# Editing a minibinder against a Coxiella GntR-family regulator

An arginine projecting from a target helix, met by acidic side chains of the binder, was the most distinctive residue of this site. The target was a GntR-family transcriptional regulator from Coxiella, possibly a single domain of it, and the binder was a 72-residue minibinder. All structures and binding effects were computed, and none was measured.

Target sequence: MMRWDDKKPIYQQLRDKIVEAIIDGSYVEGEMIPSIRKISTEYQINPLTVSKAYQSLLDDNVIEKRRGLGMLVKAGARQRLLTQEKQYFLKKQWPQIKNKLERLGIDLKELLK

Starting binder: SELRRIVEEMAREFGLEEEETDVVVMVAQYIDDRDEIRAQAKILFRIFGFSDPEDQERFVEYALRIAREIHQ

Predicted complex (target, then binder):
Amino acid sequence: MMRWDDKKPIYQQLRDKIVEAIIDGSYVEGEMIPSIRKISTEYQINPLTVSKAYQSLLDDNVIEKRRGLGMLVKAGARQRLLTQEKQYFLKKQWPQIKNKLERLGIDLKELLK
Amino acid sequence: SELRRIVEEMAREFGLEEEETDVVVMVAQYIDDRDEIRAQAKILFRIFGFSDPEDQERFVEYALRIAREIHQ
């Protein structure tokens, strides 16, 4: 059963879960992802919300529709997403984590041993 | 029923799978506003892999007809 964070739109959280599944290999490039109907009925998510998440993935060239086959993960999507996630982590999240470690007096080198 | 007839006509015209027609009906059930139905139908049209503007206008009209049958 999916758990939702109240602080983010559900469509963004759904998008993030699909991206995670692509990065970790649960959804493989060239294979189908679940349909809007399947997601909406199985997880009891408003179909408008699911369609909005899927539109965002289409806009970002993460997925594509192939008539007769379904909604598929685009070739190269995993590597592009992984690169984006690494860059976001290193540029936006890591400096804040480092600052917090310094404030708390935690020695990063001791943690990495 | 008239709803079933309209859905079947749309499916034939656009070569839609049952799953896709189900999604159109599901979306139409959630929306009573014509402008909102039009906007969501355009989203679904693109998600289904279509791009022709004249086809889009006809698809939107089907979505509006379906919604009218649901909310009558």

The binder's second helix ran past that arginine, Arg37, and on to target Pro47 and Leu48. Its third helix reached target Ile36, Gln55 and Asp59, while its loops met target Arg67. Each mutant was built on the best design so far, called the template.

## The second helix and its partners

Binder Glu19, which hydrogen-bonded to target Ser35 and formed a salt bridge with Arg37, was changed to His, and Ile43, which lay against target Gln55, to Leu. In predicted binding, the template held a large advantage. The mutant could not be placed reliably on the target. Loss of the acidic charge may have contributed, but the edits were not separated.

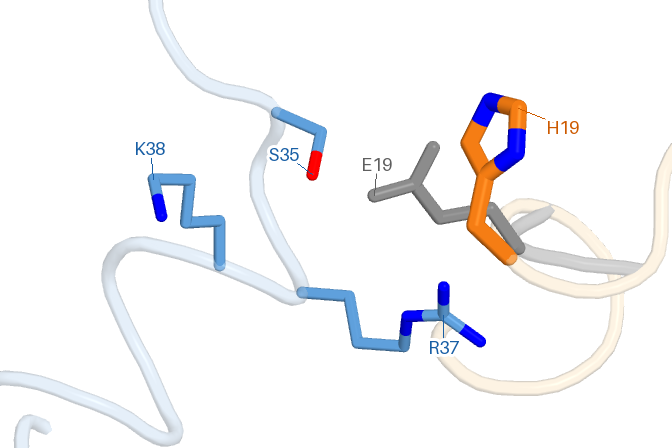
Glu19 to His, overlaid on the template's pose, with the old side chain gray, the new one orange and target Ser35, Arg37 and Lys38 blue. Each close-up shows one of several predicted models, with close polar atoms joined by dashes; only those that persist from model to model count as bonds in the text.

Binder Val23, which rested on target Ile36 and Arg37, was changed to Thr. With this edit in the sequence, predicted affinity was higher, and the mutant became the template. Thr23 kept the Ile36 contact, binder Met26 gained one with target Ser40, and Glu19 stopped packing against Arg37 but kept its salt bridge. A hydroxyl on a valine-sized side chain may suit this border between nonpolar and charged surface.

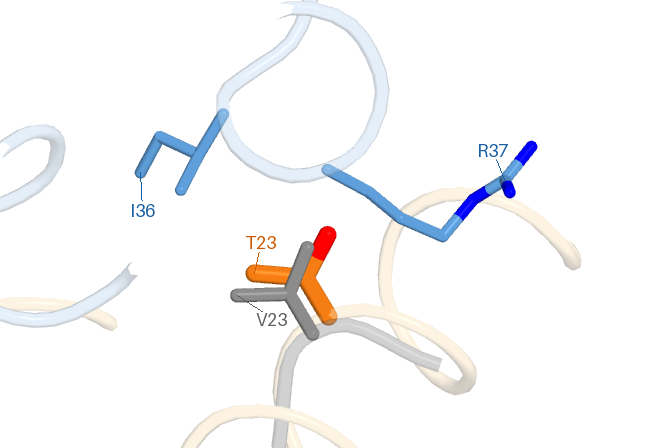
Val23 to Thr, beside target Ile36 and Arg37.

The binder was next changed by Tyr30 to Glu, replacing a ring that lay on target Asn46 and Pro47. No net effect on binding was predicted, and the template was kept. Glu30 hydrogen-bonded to Asn46 and touched Pro47 and Leu48. Binder Phe50 settled against target Arg67, while Met26 left Ser40, so gains and losses may have cancelled.

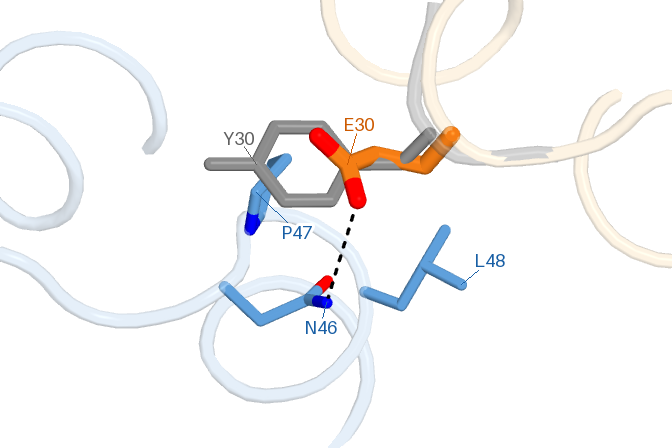
Tyr30 to Glu, beside target Asn46, Pro47 and Leu48.

## The acidic patch and the third helix

Binder Glu20, salt-bridged to target Lys65 and Arg67, was changed to Lys, and Leu44, which grazed target Ile36 and Ser51, to Met. The calculation placed this mutant far below the template. It had no dependable binding geometry. Repulsion between the new lysine and its basic neighbors was a plausible cause, although Met44 could have contributed.

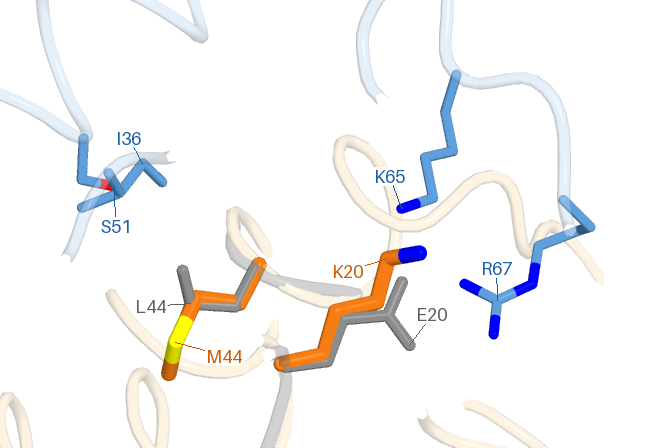
Glu20 to Lys and Leu44 to Met, overlaid on the template's pose, with target Ile36, Ser51, Lys65 and Arg67.

Glu19 to Lys was paired with Arg46 to His. The glutamate had engaged target Ser35 and Arg37, and the arginine had made a hydrogen bond to target Gln55 and a salt bridge to Asp59. Predicted binding dropped sharply, and the binder's position became uncertain. Each edit removed a complementary charge, so either could have been responsible.

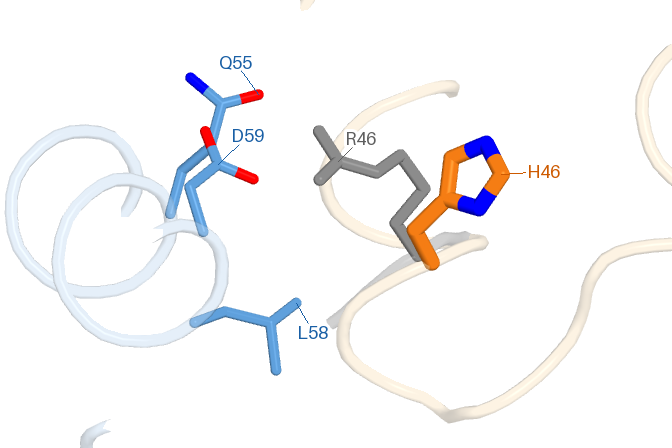
Arg46 to His, overlaid on the template's pose, with target Gln55, Leu58 and Asp59.

Binder Leu44, at the fringe of target Ile36 and Ser51, was changed to Phe, and loop residue Gly49, just within reach of target Lys65, to Ala. Carrying both, the binder was severely impaired in modelled binding. No clear pose emerged, and such light original contacts did not explain the loss.

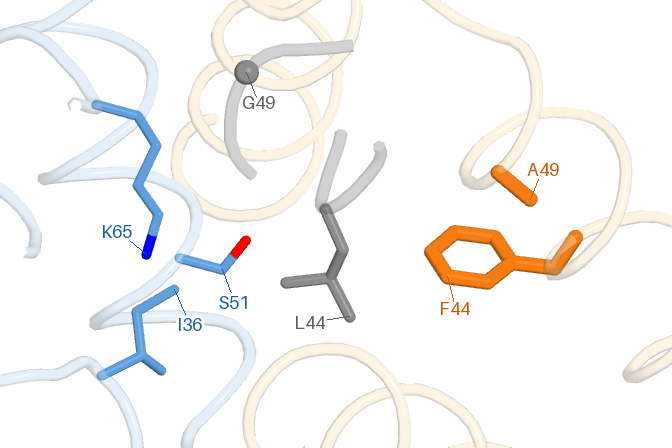
Leu44 to Phe and Gly49 to Ala, overlaid on the template's pose, with target Ile36, Ser51 and Lys65.

Gln40 to Asn shortened a binder side chain lying on target Leu48, while Ile47 to Phe enlarged one seated against target Ile36 and Ser51. The predicted advantage lay heavily with the template. The new contacts were uncertain; the ring may have crowded its site, or Asn40 may have fallen short of Leu48.

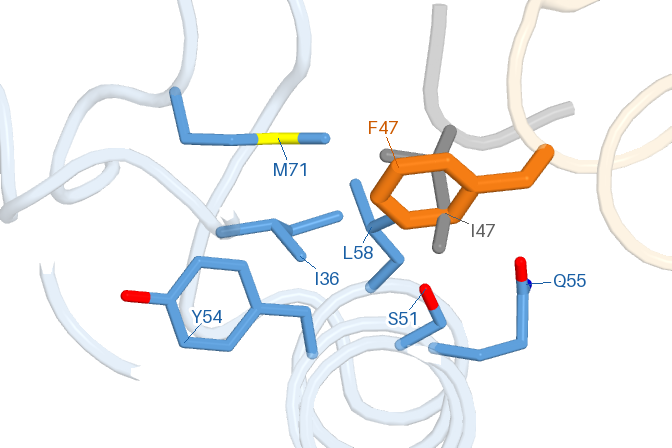
Ile47 to Phe, among target Ile36, Ser51, Tyr54, Gln55, Leu58 and Met71.

Binder Asp22, salt-bridged to target Arg37, was changed to Glu, and Ile43, against target Gln55, to Tyr. Once both were present, expected affinity was much lower. No trustworthy complex was obtained. Because charge was conserved, added length or bulk at either position was the likelier cause.

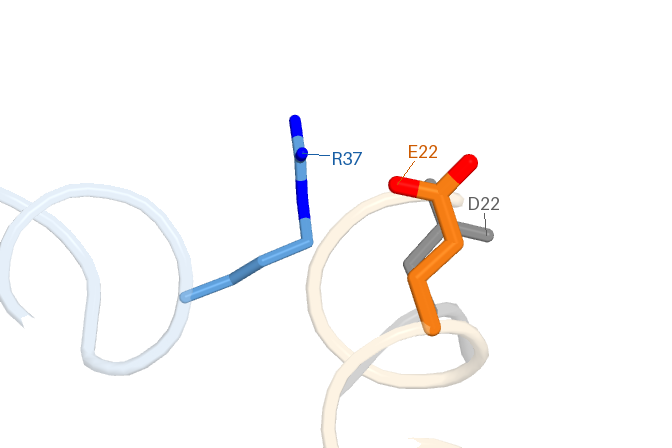
Asp22 to Glu, beside target Arg37.

Glu19 to Val, made alone, replaced the binder carboxylate that met target Ser35 and Arg37. What followed was a large predicted impairment, with no settled pose. Valine can form neither the side-chain hydrogen bond nor the salt bridge, which suggested that this position needed an acid.

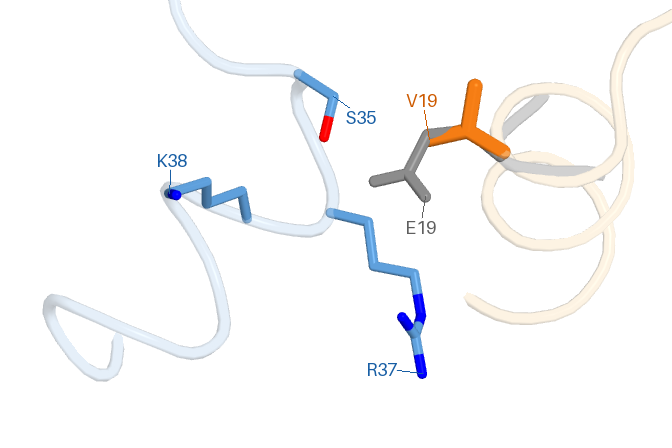
Glu19 to Val, near target Ser35, Arg37 and Lys38.

Binder Asp22, paired with target Arg37, was changed to Arg, and Phe48, whose backbone hydrogen-bonded to target Arg67, to Leu. The prediction put the mutant far beneath the template and left its placement unresolved. Arg22 probably repelled Arg37, though losing the ring might also have shifted the backbone near Arg67.

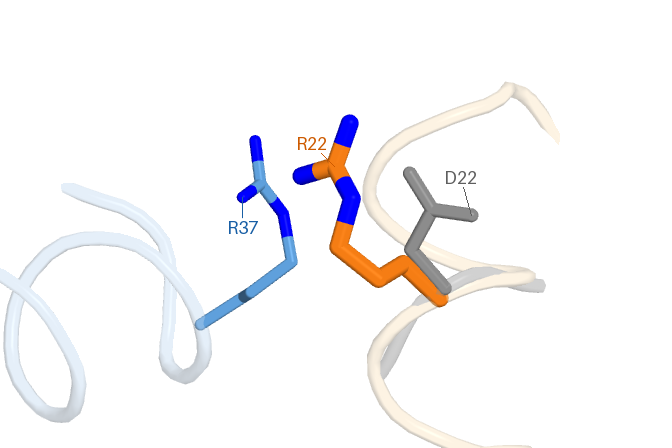
Asp22 to Arg, overlaid on the template's pose, with target Arg37.

Binder Ile43, in contact with target Gln55, was changed to Arg. Computed binding fell steeply. Yet Arg43 hydrogen-bonded to target Ser51 and Gln55 and lay against Lys52, so the added contacts did not account for the result. A positive charge beside Lys52 may have cost more than the hydrogen bonds returned.

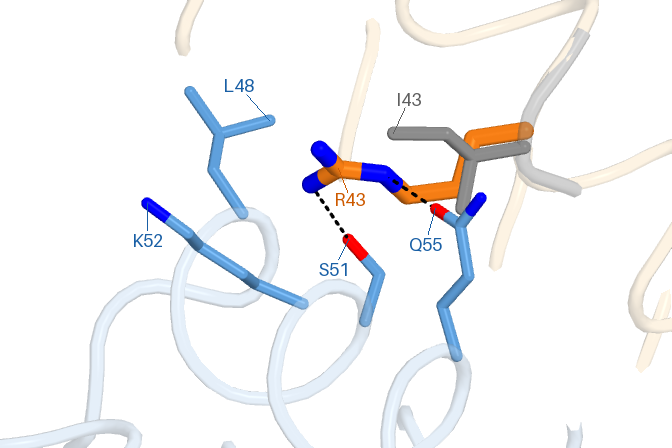
Ile43 to Arg, among target Leu48, Ser51, Lys52 and Gln55.

## Around target Arg67, Arg37 and Pro47

Binder loop residue Phe50, which only brushed target Arg67 in this template, was changed to Arg. With this edit, the binder was predicted to bind far more weakly. Its orientation was poorly defined. Like charges may have repelled, or the loop may have relied on the ring for its shape.

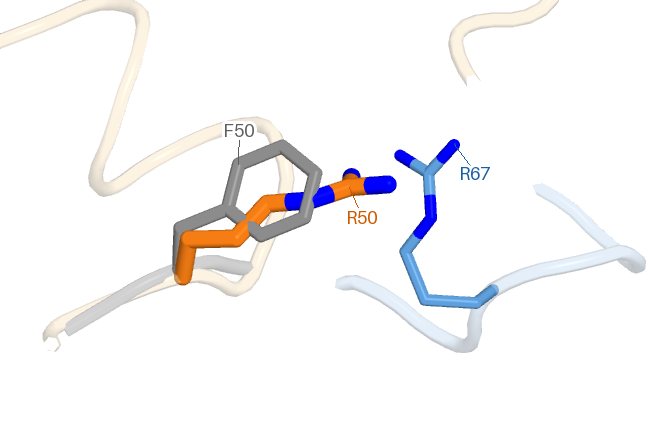
Phe50 to Arg, overlaid on the template's pose, with target Arg67.

Binder Met26, which stretched across target Arg37, Ser40 and Pro47, was changed to Thr. The computed comparison strongly favored the template. No reliable contacts could be assigned, but a short, polar side chain probably could not cover the same surface.

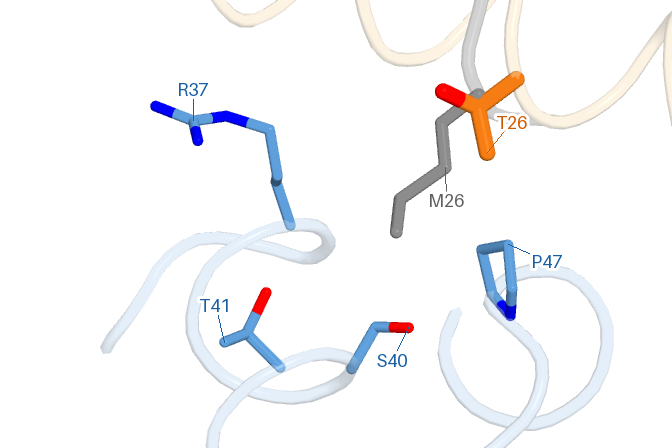
Met26 to Thr, near target Arg37, Ser40, Thr41 and Pro47.

Binder Asp22, which leaned on target Arg37 and paired with its charge, was changed to Thr. With Thr22 in place, predicted affinity was far lower, and the pose was uncertain. This single edit suggested that the salt bridge mattered even with binder Glu19 still available to Arg37.

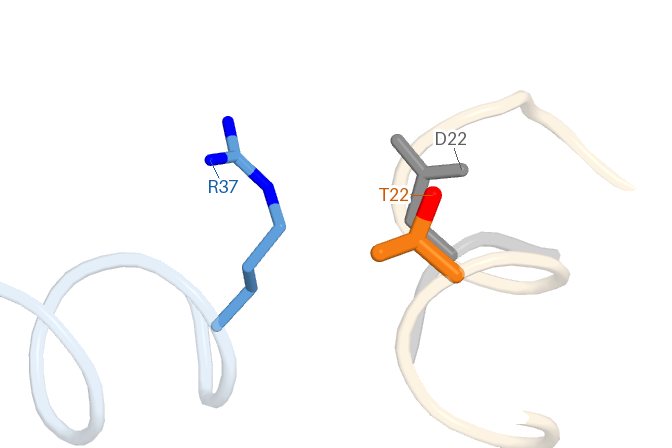
Asp22 to Thr, beside target Arg37.

Met26 to Leu again altered the binder residue spanning target Arg37, Ser40 and Pro47. Essentially no change in modelled binding followed, and the template retained Met26. Leucine held Arg37 and Pro47 but not Ser40. Set beside the threonine result, this implied that a sizeable nonpolar side chain mattered more than the Ser40 contact.

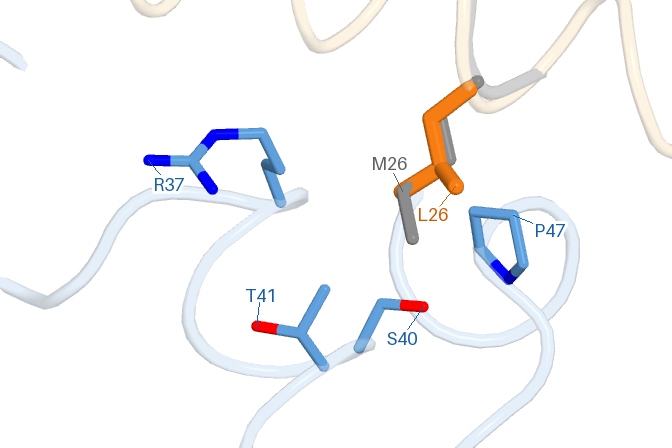
Met26 to Leu, near target Arg37, Ser40, Thr41 and Pro47.

Binder Gly15, whose backbone hydrogen-bonded to target Arg67, was changed to Gln, and Met26, over target Arg37, Ser40 and Pro47, to Asn. The mutant ranked far below the template in predicted binding and lacked a credible pose. A small polar residue at 26 fitted the earlier pattern, but replacing glycine could also have strained the loop.

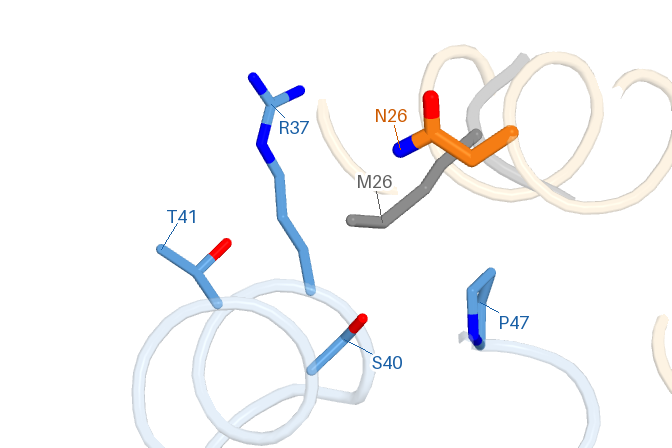
Met26 to Asn, near target Arg37, Ser40, Thr41 and Pro47.

Binder Glu20, the partner of target Lys65 and Arg67, was changed to Trp, and Tyr30, on target Asn46 and Pro47, to Met. Expected binding dropped greatly, and no firm arrangement was found. Loss of the Glu20 salt bridges seemed the likelier reason, although neither edit was tested alone.

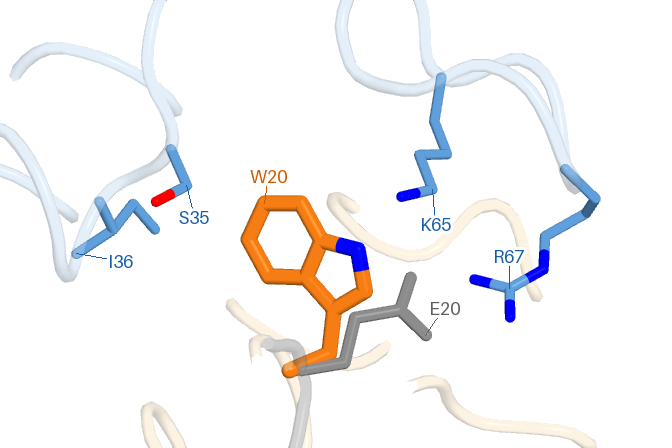
Glu20 to Trp, overlaid on the template's pose, with target Ser35, Ile36, Lys65 and Arg67.

Binder Glu19, which engaged target Ser35 and Arg37, was changed to Asp, and Tyr30, on target Asn46 and Pro47, to Glu. Carrying both, the binder was improved in predicted binding and became the template. Asp19 gave up Ser35 but packed against Arg37 and kept the salt bridge. Glu30 again hydrogen-bonded to Asn46 and touched Pro47 and Leu48, while binder Phe50 gained contact with Arg67 and Met26 lost Ser40. Since Glu30 alone had tied, the gain probably depended on the shorter acid at 19, by itself or together with Glu30.

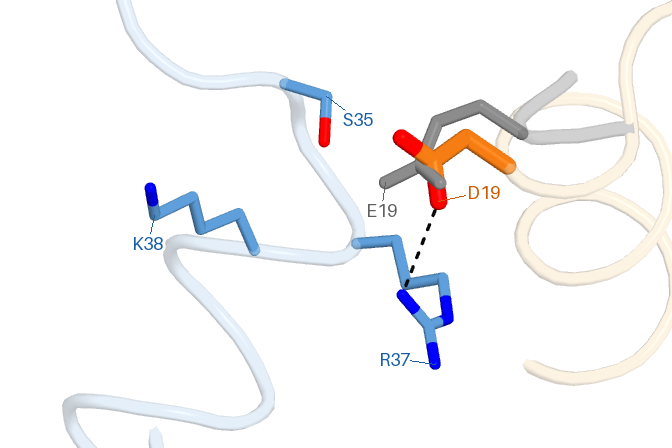
Glu19 to Asp, near target Ser35, Arg37 and Lys38.

Binder Glu20, bridging target Lys65 and Arg67, was changed to Gln, and Val27, against target Leu48, to Phe. The template was predicted to bind far better. The mutant's contacts could not be established; neutralizing the acid, crowding Leu48, or both may have been the cause.

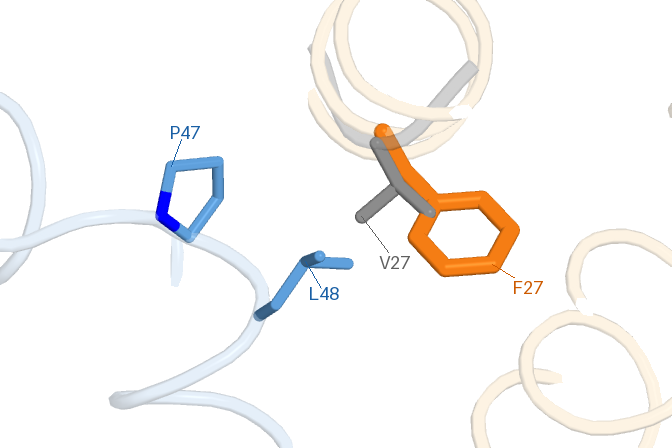
Val27 to Phe, overlaid on the template's pose, with target Pro47 and Leu48.

## The whole interface

The best design carried Val23 to Thr, Glu19 to Asp and Tyr30 to Glu. It was predicted to bind far better than the starting binder, with a confidently modelled interface.

Final binder: SELRRIVEEMAREFGLEEDETDTVVMVAQEIDDRDEIRAQAKILFRIFGFSDPEDQERFVEYALRIAREIHQ

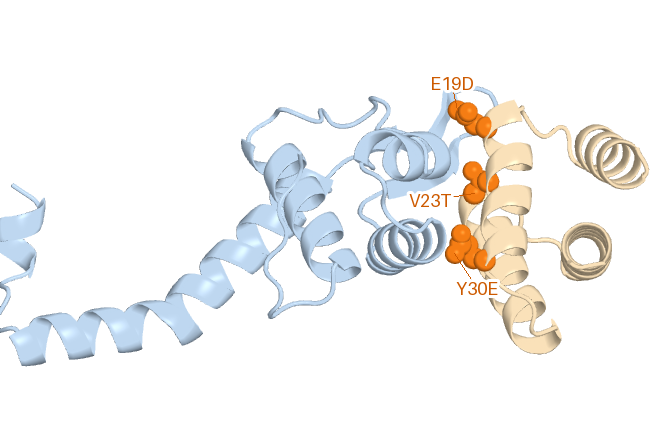
The final complex, with the target pale blue, the binder pale orange and side chains that differ from the start as orange spheres.

The predictions favored acids facing the target's basic residues: Asp at binder positions 19 and 22 for Arg37 and, on evidence from paired edits only, Glu20 for Lys65 and Arg67. They preferred Thr to Val at 23, against target Ile36, and Met or Leu at 26, over Arg37 and Pro47. Position 30 accepted Tyr or Glu. The best design also kept Val27 and Ile31 on target Leu48, Ile43 on Gln55, Ile47 on Ile36, Arg46 opposite Asp59, and Gly15, Phe48 and Phe50 around Arg67.

Single edits argued against removing the acid at 19 or 22, placing a short polar residue at 26, or introducing Arg at 43 or 50, even where hydrogen bonds were gained. New aromatic rings at 20, 27, 43, 44 and 47 appeared only in poorly ranked double mutants, which made them suspect without isolating their effect.